How does a small protein grip a surface where greasy side chains lie among small polar groups and long, charged arginines and lysines? It has to cover the grease without burying those neighbours unpartnered. That was the problem posed by a largely helical site on a bacterial anti-sigma factor antagonist.

Here is the target: MTNYQSRLRIKKVDDVTRVEFIDRNILDEGNIQAIGEEITDLIDQETVPKLLISFANVDHLSSSALGTLITISRRVKNRGGELRLSDIDPQIYDVFVITRLNKIFDIHETSEDAIKSFQA

And the starting minibinder, of 84 residues: RKLTFEEKEEYYDRKLSEDLKEYAEELAKDLLRNENFDVDELFKYVPDNLSEDQKELFFRYFVYYLMKKLAELEAEERRRRRRR

Every structure and binding effect here was predicted by computer, and none was measured at the bench. Mutations always refer to the binder.

## Variant 1

We begin with L31M, V39R, K55L and F59Y. On the target, L31 had touched R100, V39 touched R100 and K103, K55 sat near R74, and F59 rested against I70.

The result was a better predicted binder, and all four mutations were carried forward. M31 added target L101 and I104, R39 shifted to K77 and I104, and both L55 and Y59 lay against R74. Removing a positive charge beside that arginine plausibly helped, though no mutation was tested alone.

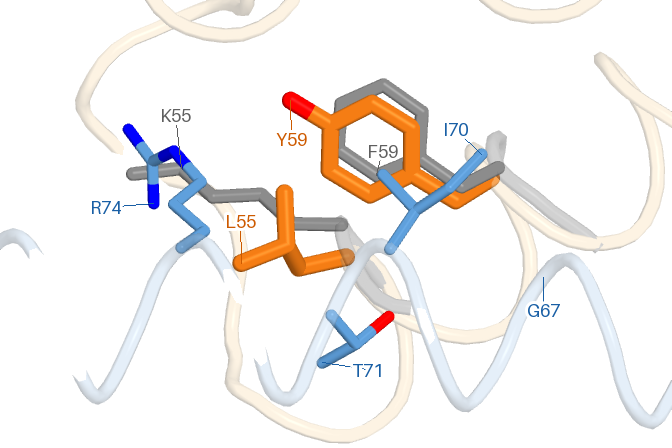
F59Y and K55L beside target G67, I70, T71 and R74, with old side chains gray, new ones orange and target residues blue. Throughout, dashed lines are the polar contacts of just the one model drawn; the text counts only contacts that most of the models share.

## Variant 2

Next came E56Q, Y59F, R60K and L70I, all in helix 4. E56 had hydrogen-bonded to target T68, Y59 covered G67, I70 and R74, R60 met S64 and G67, and L70 touched I98 and T99.

This was a poorer predicted binder. K60 lost target G67, but most contacts survived, leaving the cause unclear.

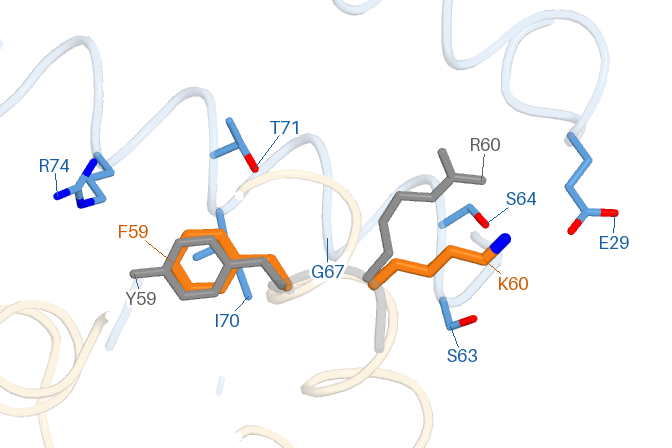
R60K and Y59F near target S64, G67, I70 and R74.

## Variant 3

Now consider E35A and L70N. Loop residue E35 had a backbone hydrogen bond with target K103, while L70 covered I98 and T99.

Predicted binding hardly moved. Both positions nearly lost touch with the target, suggesting that these contacts were dispensable here.

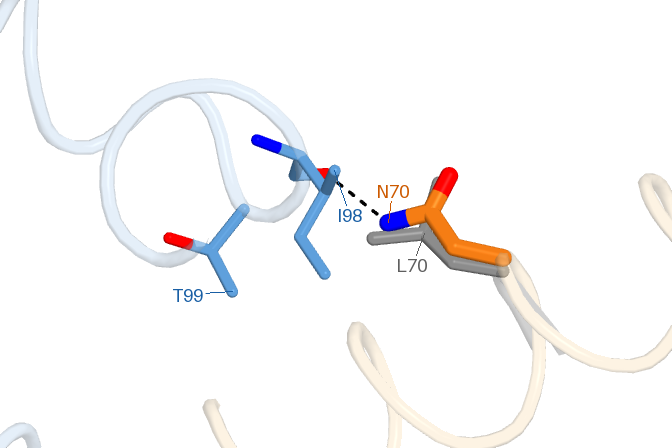
L70N beside target I98 and T99.

## Variant 4

Y59F, V63A, M67H and L70A ran along helix 4. The old residues had covered target G67, I70 and R74 at one end, S63 and L66 in the middle, and I98 and T99 beyond.

The variant was a comparable predicted binder. F59 kept the ring's contacts, H67 moved to target T99, and both alanines still touched the target, perhaps explaining the tolerance.

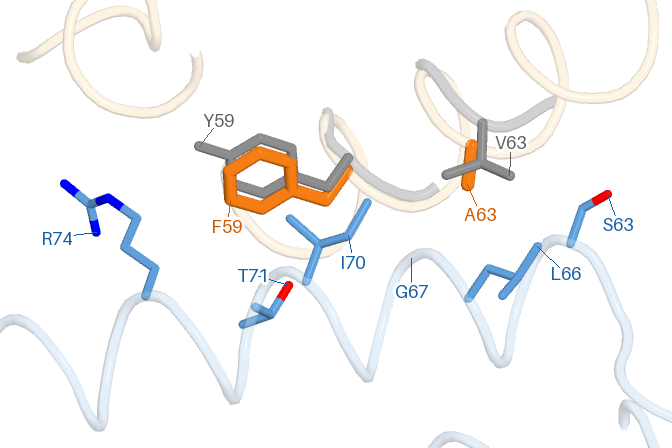
Y59F and V63A against target S63, L66, I70 and R74.

## Variant 5

This variant combined Y12A, R39Q, V63I and Y64H. The tyrosines had only grazed target S64 and S63; R39 had leaned on target K77 and I104, and V63 on target S63 and L66.

It came out a far poorer predicted binder. Q39 traded target K77 for a hydrogen bond to S73, and I63 added I70 and L101, yet binder Y59 lost target R74. The bulkier I63 may have displaced the helix.

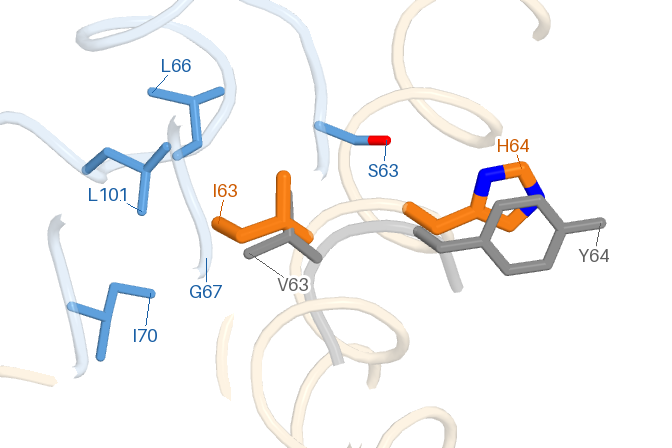
V63I and Y64H near target S63, L66, I70 and L101.

## Variant 6

What about D38Y, E52Q, E56R and L66F? D38 had brushed target I104, E52 formed a salt bridge with R75, E56 hydrogen-bonded to T68, and binder L66 touched target T99.

They made a far poorer predicted binder that could not be placed reliably. Removing three acids and adding an arginine probably suited this positively charged site badly.

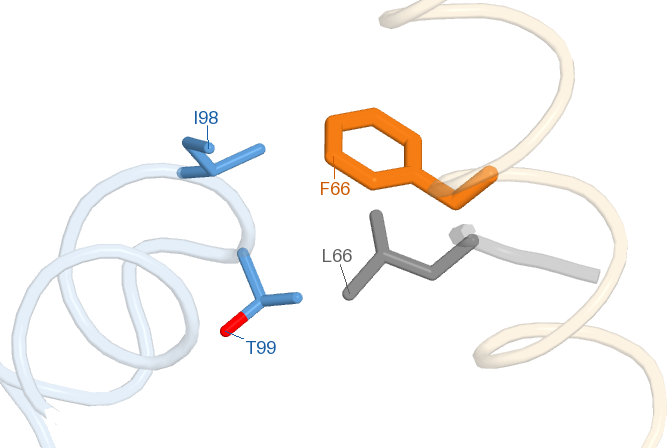
L66F near target I98 and T99, with the variant laid onto the earlier design's pose.

## Variant 7

K8F changed a helix 1 residue with no lasting target contact, and L66E changed the leucine against target T99.

The pair gave a poorer predicted binder. F8 reached target E29, and E66 still met T99, but putting a charge near the target's greasy I98 and L101 was probably costly.

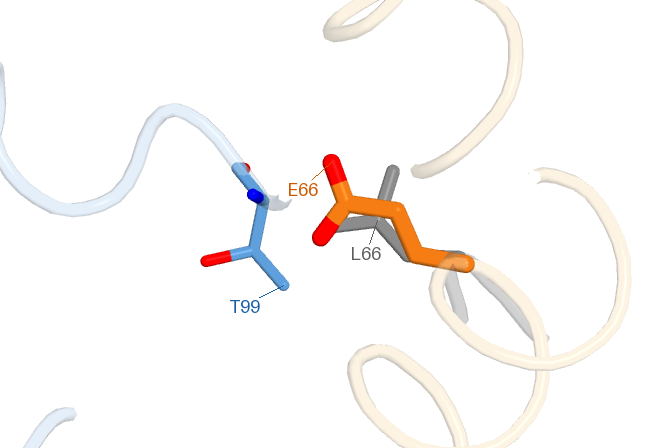
L66E beside target T99.

## Variant 8

Of D19E, E25R, V46T and E52D, only the last involved a steady contact, the salt bridge to target R75.

This better predicted binder became the best design so far. D52 kept the bridge, loop residue T46 reached target R74, and binder F43 and Y59 gained hydrogen bonds to that arginine. Surrounding R74 more fully may explain the gain, though binder K8 also bonded to target S63.

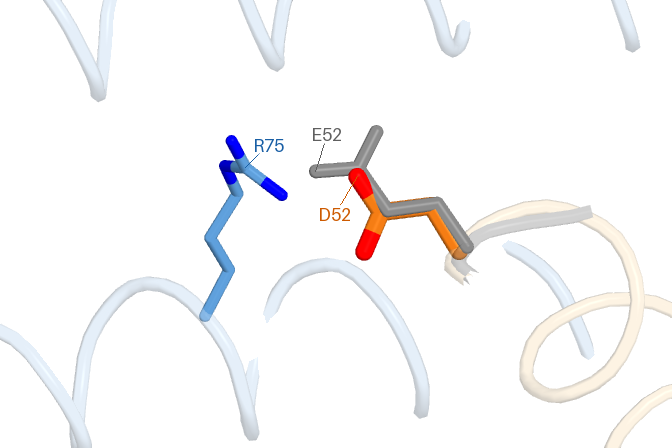
E52D beside target R75.

## Variant 9

Then came K2L, E35A, F37L and V63A. K2 had skimmed target H60, E35 and F37 met K103, and V63 touched target S63, L66 and L101.

The predicted binder was neither better nor poorer. L2 found target L27 while A63 lost L101, possibly an even trade. A35 kept its backbone hydrogen bond.

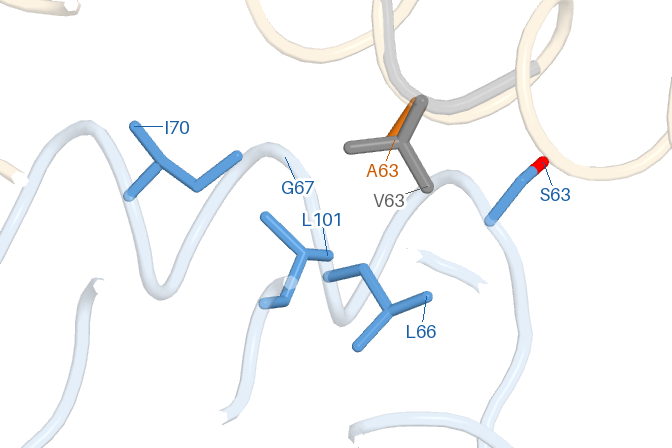
V63A among target S63, L66 and L101.

## Variant 10

Take K2R, N36G, L42M and R60E. The first two positions had little or no contact. L42 had touched target I70 and I104, while R60 lay across S64 and G67 and hydrogen-bonded to T68.

A poorer predicted binder emerged. M42 held its contacts, but E60 retained only target S64. A shorter, negative side chain near target E29 was a likely liability.

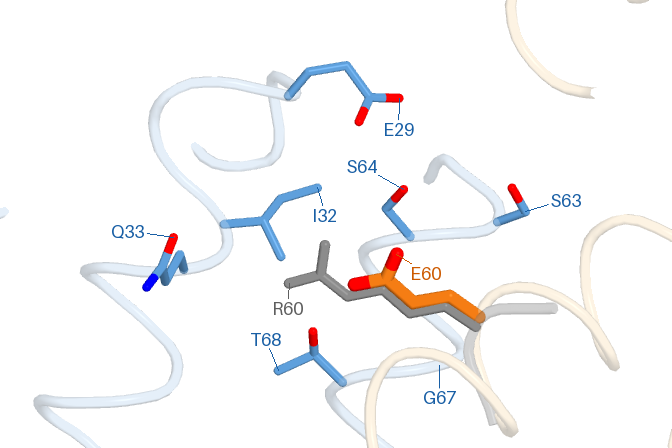
R60E near target E29, S64, G67 and T68.

## Variant 11

Here the mutations were L32W, D38F, T46W and M67N. L32 had a backbone hydrogen bond with target R100, D38 grazed K103 and I104, T46 met R74, and M67 met S63.

This was a far poorer predicted binder, with no trustworthy bound arrangement. Three new aromatic side chains may have crowded the interface.

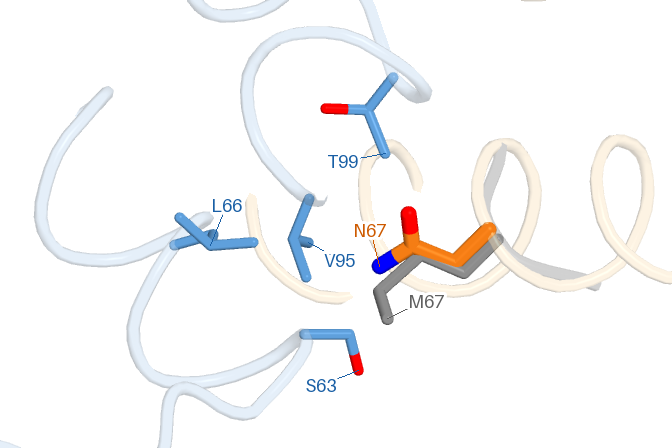
M67N near target S63, L66, V95 and T99, overlaid on the earlier design's pose.

## Variant 12

N36Q altered a loop residue without steady contacts, and R60K replaced the arginine on target S64, G67 and T68.

Predicted binding stayed about level. K60 lost the T68 hydrogen bond but formed a salt bridge with target E29, so lysine apparently sufficed in this setting.

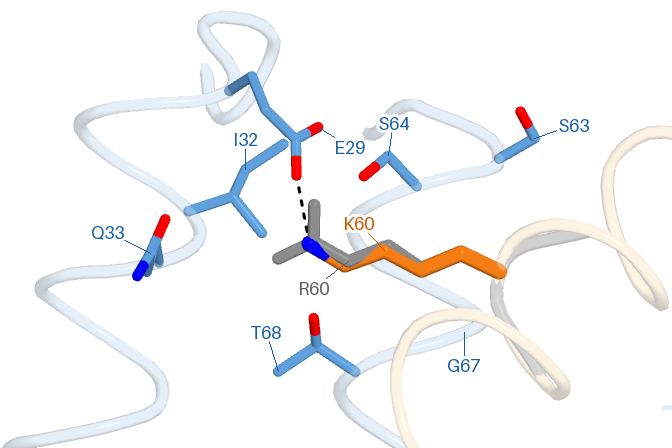
R60K near target E29, S64, G67 and T68.

## Variant 13

Y12D, E56N, Y59I and L66Y came together. Y12 had brushed target S64, E56 held T68 and T71, Y59 spanned G67, I70, T71 and R74, and binder L66 touched target T99.

The outcome was a far poorer predicted binder whose position remained uncertain. Losing the broad ring at 59 is one plausible cause among four.

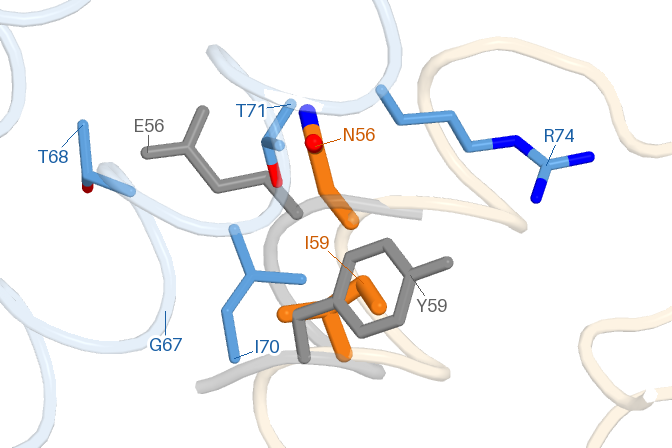
Y59I and E56N by target G67, T68, I70, T71 and R74.

## Variant 14

Y64F removed a hydroxyl from a residue grazing target S63, and L66I reshaped the side chain against target T99.

Together they gave a better predicted binder, and both were kept. Their own contacts were unchanged, but binder R60 gained a salt bridge with target E29. The helix may have settled differently.

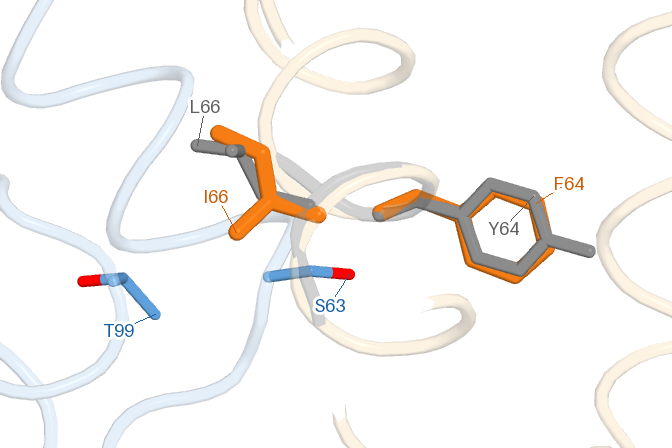
L66I and Y64F beside target S63 and T99.

## Variant 15

I66L restored leucine where isoleucine had met target T99, and L70A trimmed the residue covering I98 and T99.

That made a poorer predicted binder. Binder L66 added target L101, while A70 lost T99. Since alanine at 70 had been tolerated in variant 4, the reversal at 66 may have mattered, although the two were not separated.

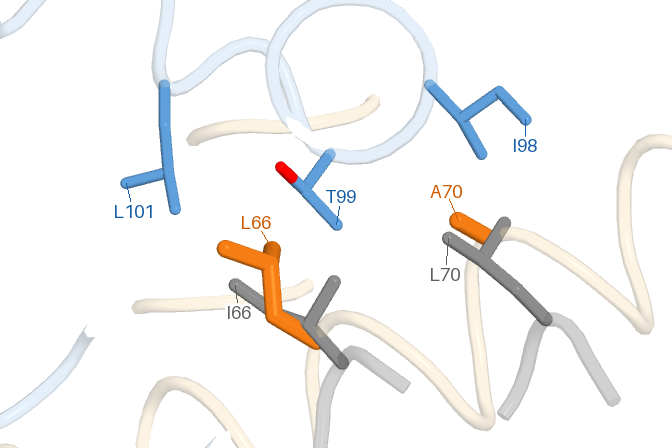
L70A and I66L near target I98, T99 and L101.

## Variant 16

Consider N34R, D40E, P47A and E56R. The first three positions had lightly touched target R100, K77 and R74, respectively; E56 had held T68 and T71.

The variant proved a far poorer predicted binder and could not be positioned with confidence. It shared E56R with variant 6, which casts suspicion on arginine there without isolating it.

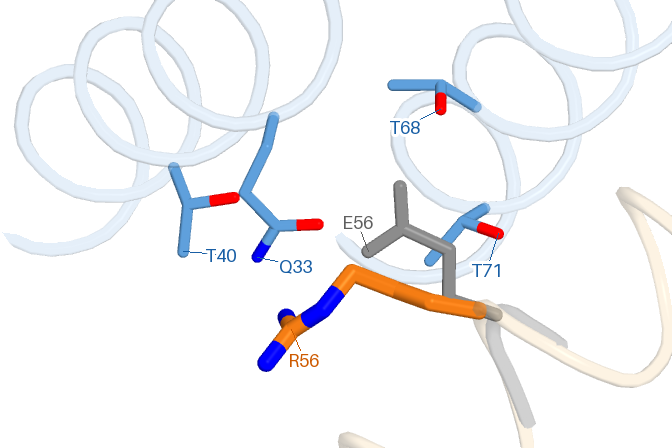
E56R near target T68 and T71, overlaid on the earlier design's pose.

## What the predictions favor

Variant 14 was the best overall, a far better predicted binder than the start. It carried D19E, E25R, L31M, V39R, V46T, E52D, K55L, F59Y, Y64F and L66I.

Its sequence: RKLTFEEKEEYYDRKLSEELKEYARELAKDMLRNENFDRDELFKYTPDNLSDDQLELFYRYFVFYIMKKLAELEAEERRRRRRR

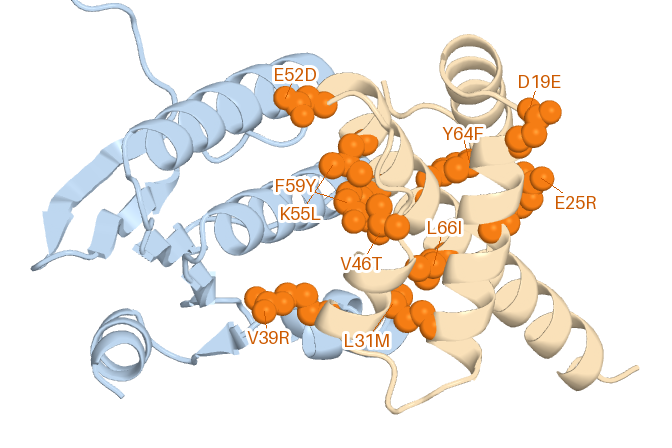
The final complex, with the target pale blue, the binder pale orange and side chains changed from the start as orange spheres.

So what does this target want? The predictions favor an interface built on binder helix 4: an aromatic ring at 59 over target I70, a small nonpolar residue at 63, and an aliphatic one, preferably isoleucine, at 66. Around these, they favor an acid at 52 for target R75, glutamate at 56 for T68, and a positive charge at 60 near E29. Binder F43, T46 and L55 supply uncharged packing around target R74, while binder M31, R39 and L42 cover target I104.

Because mutations came in groups, the warnings are inferences. The predictions argue against positive charge at binder positions 55 and 56, negative charge at 60 and 66, extra bulk at 63, and aromatic rings at 32, 38, 46 and 66.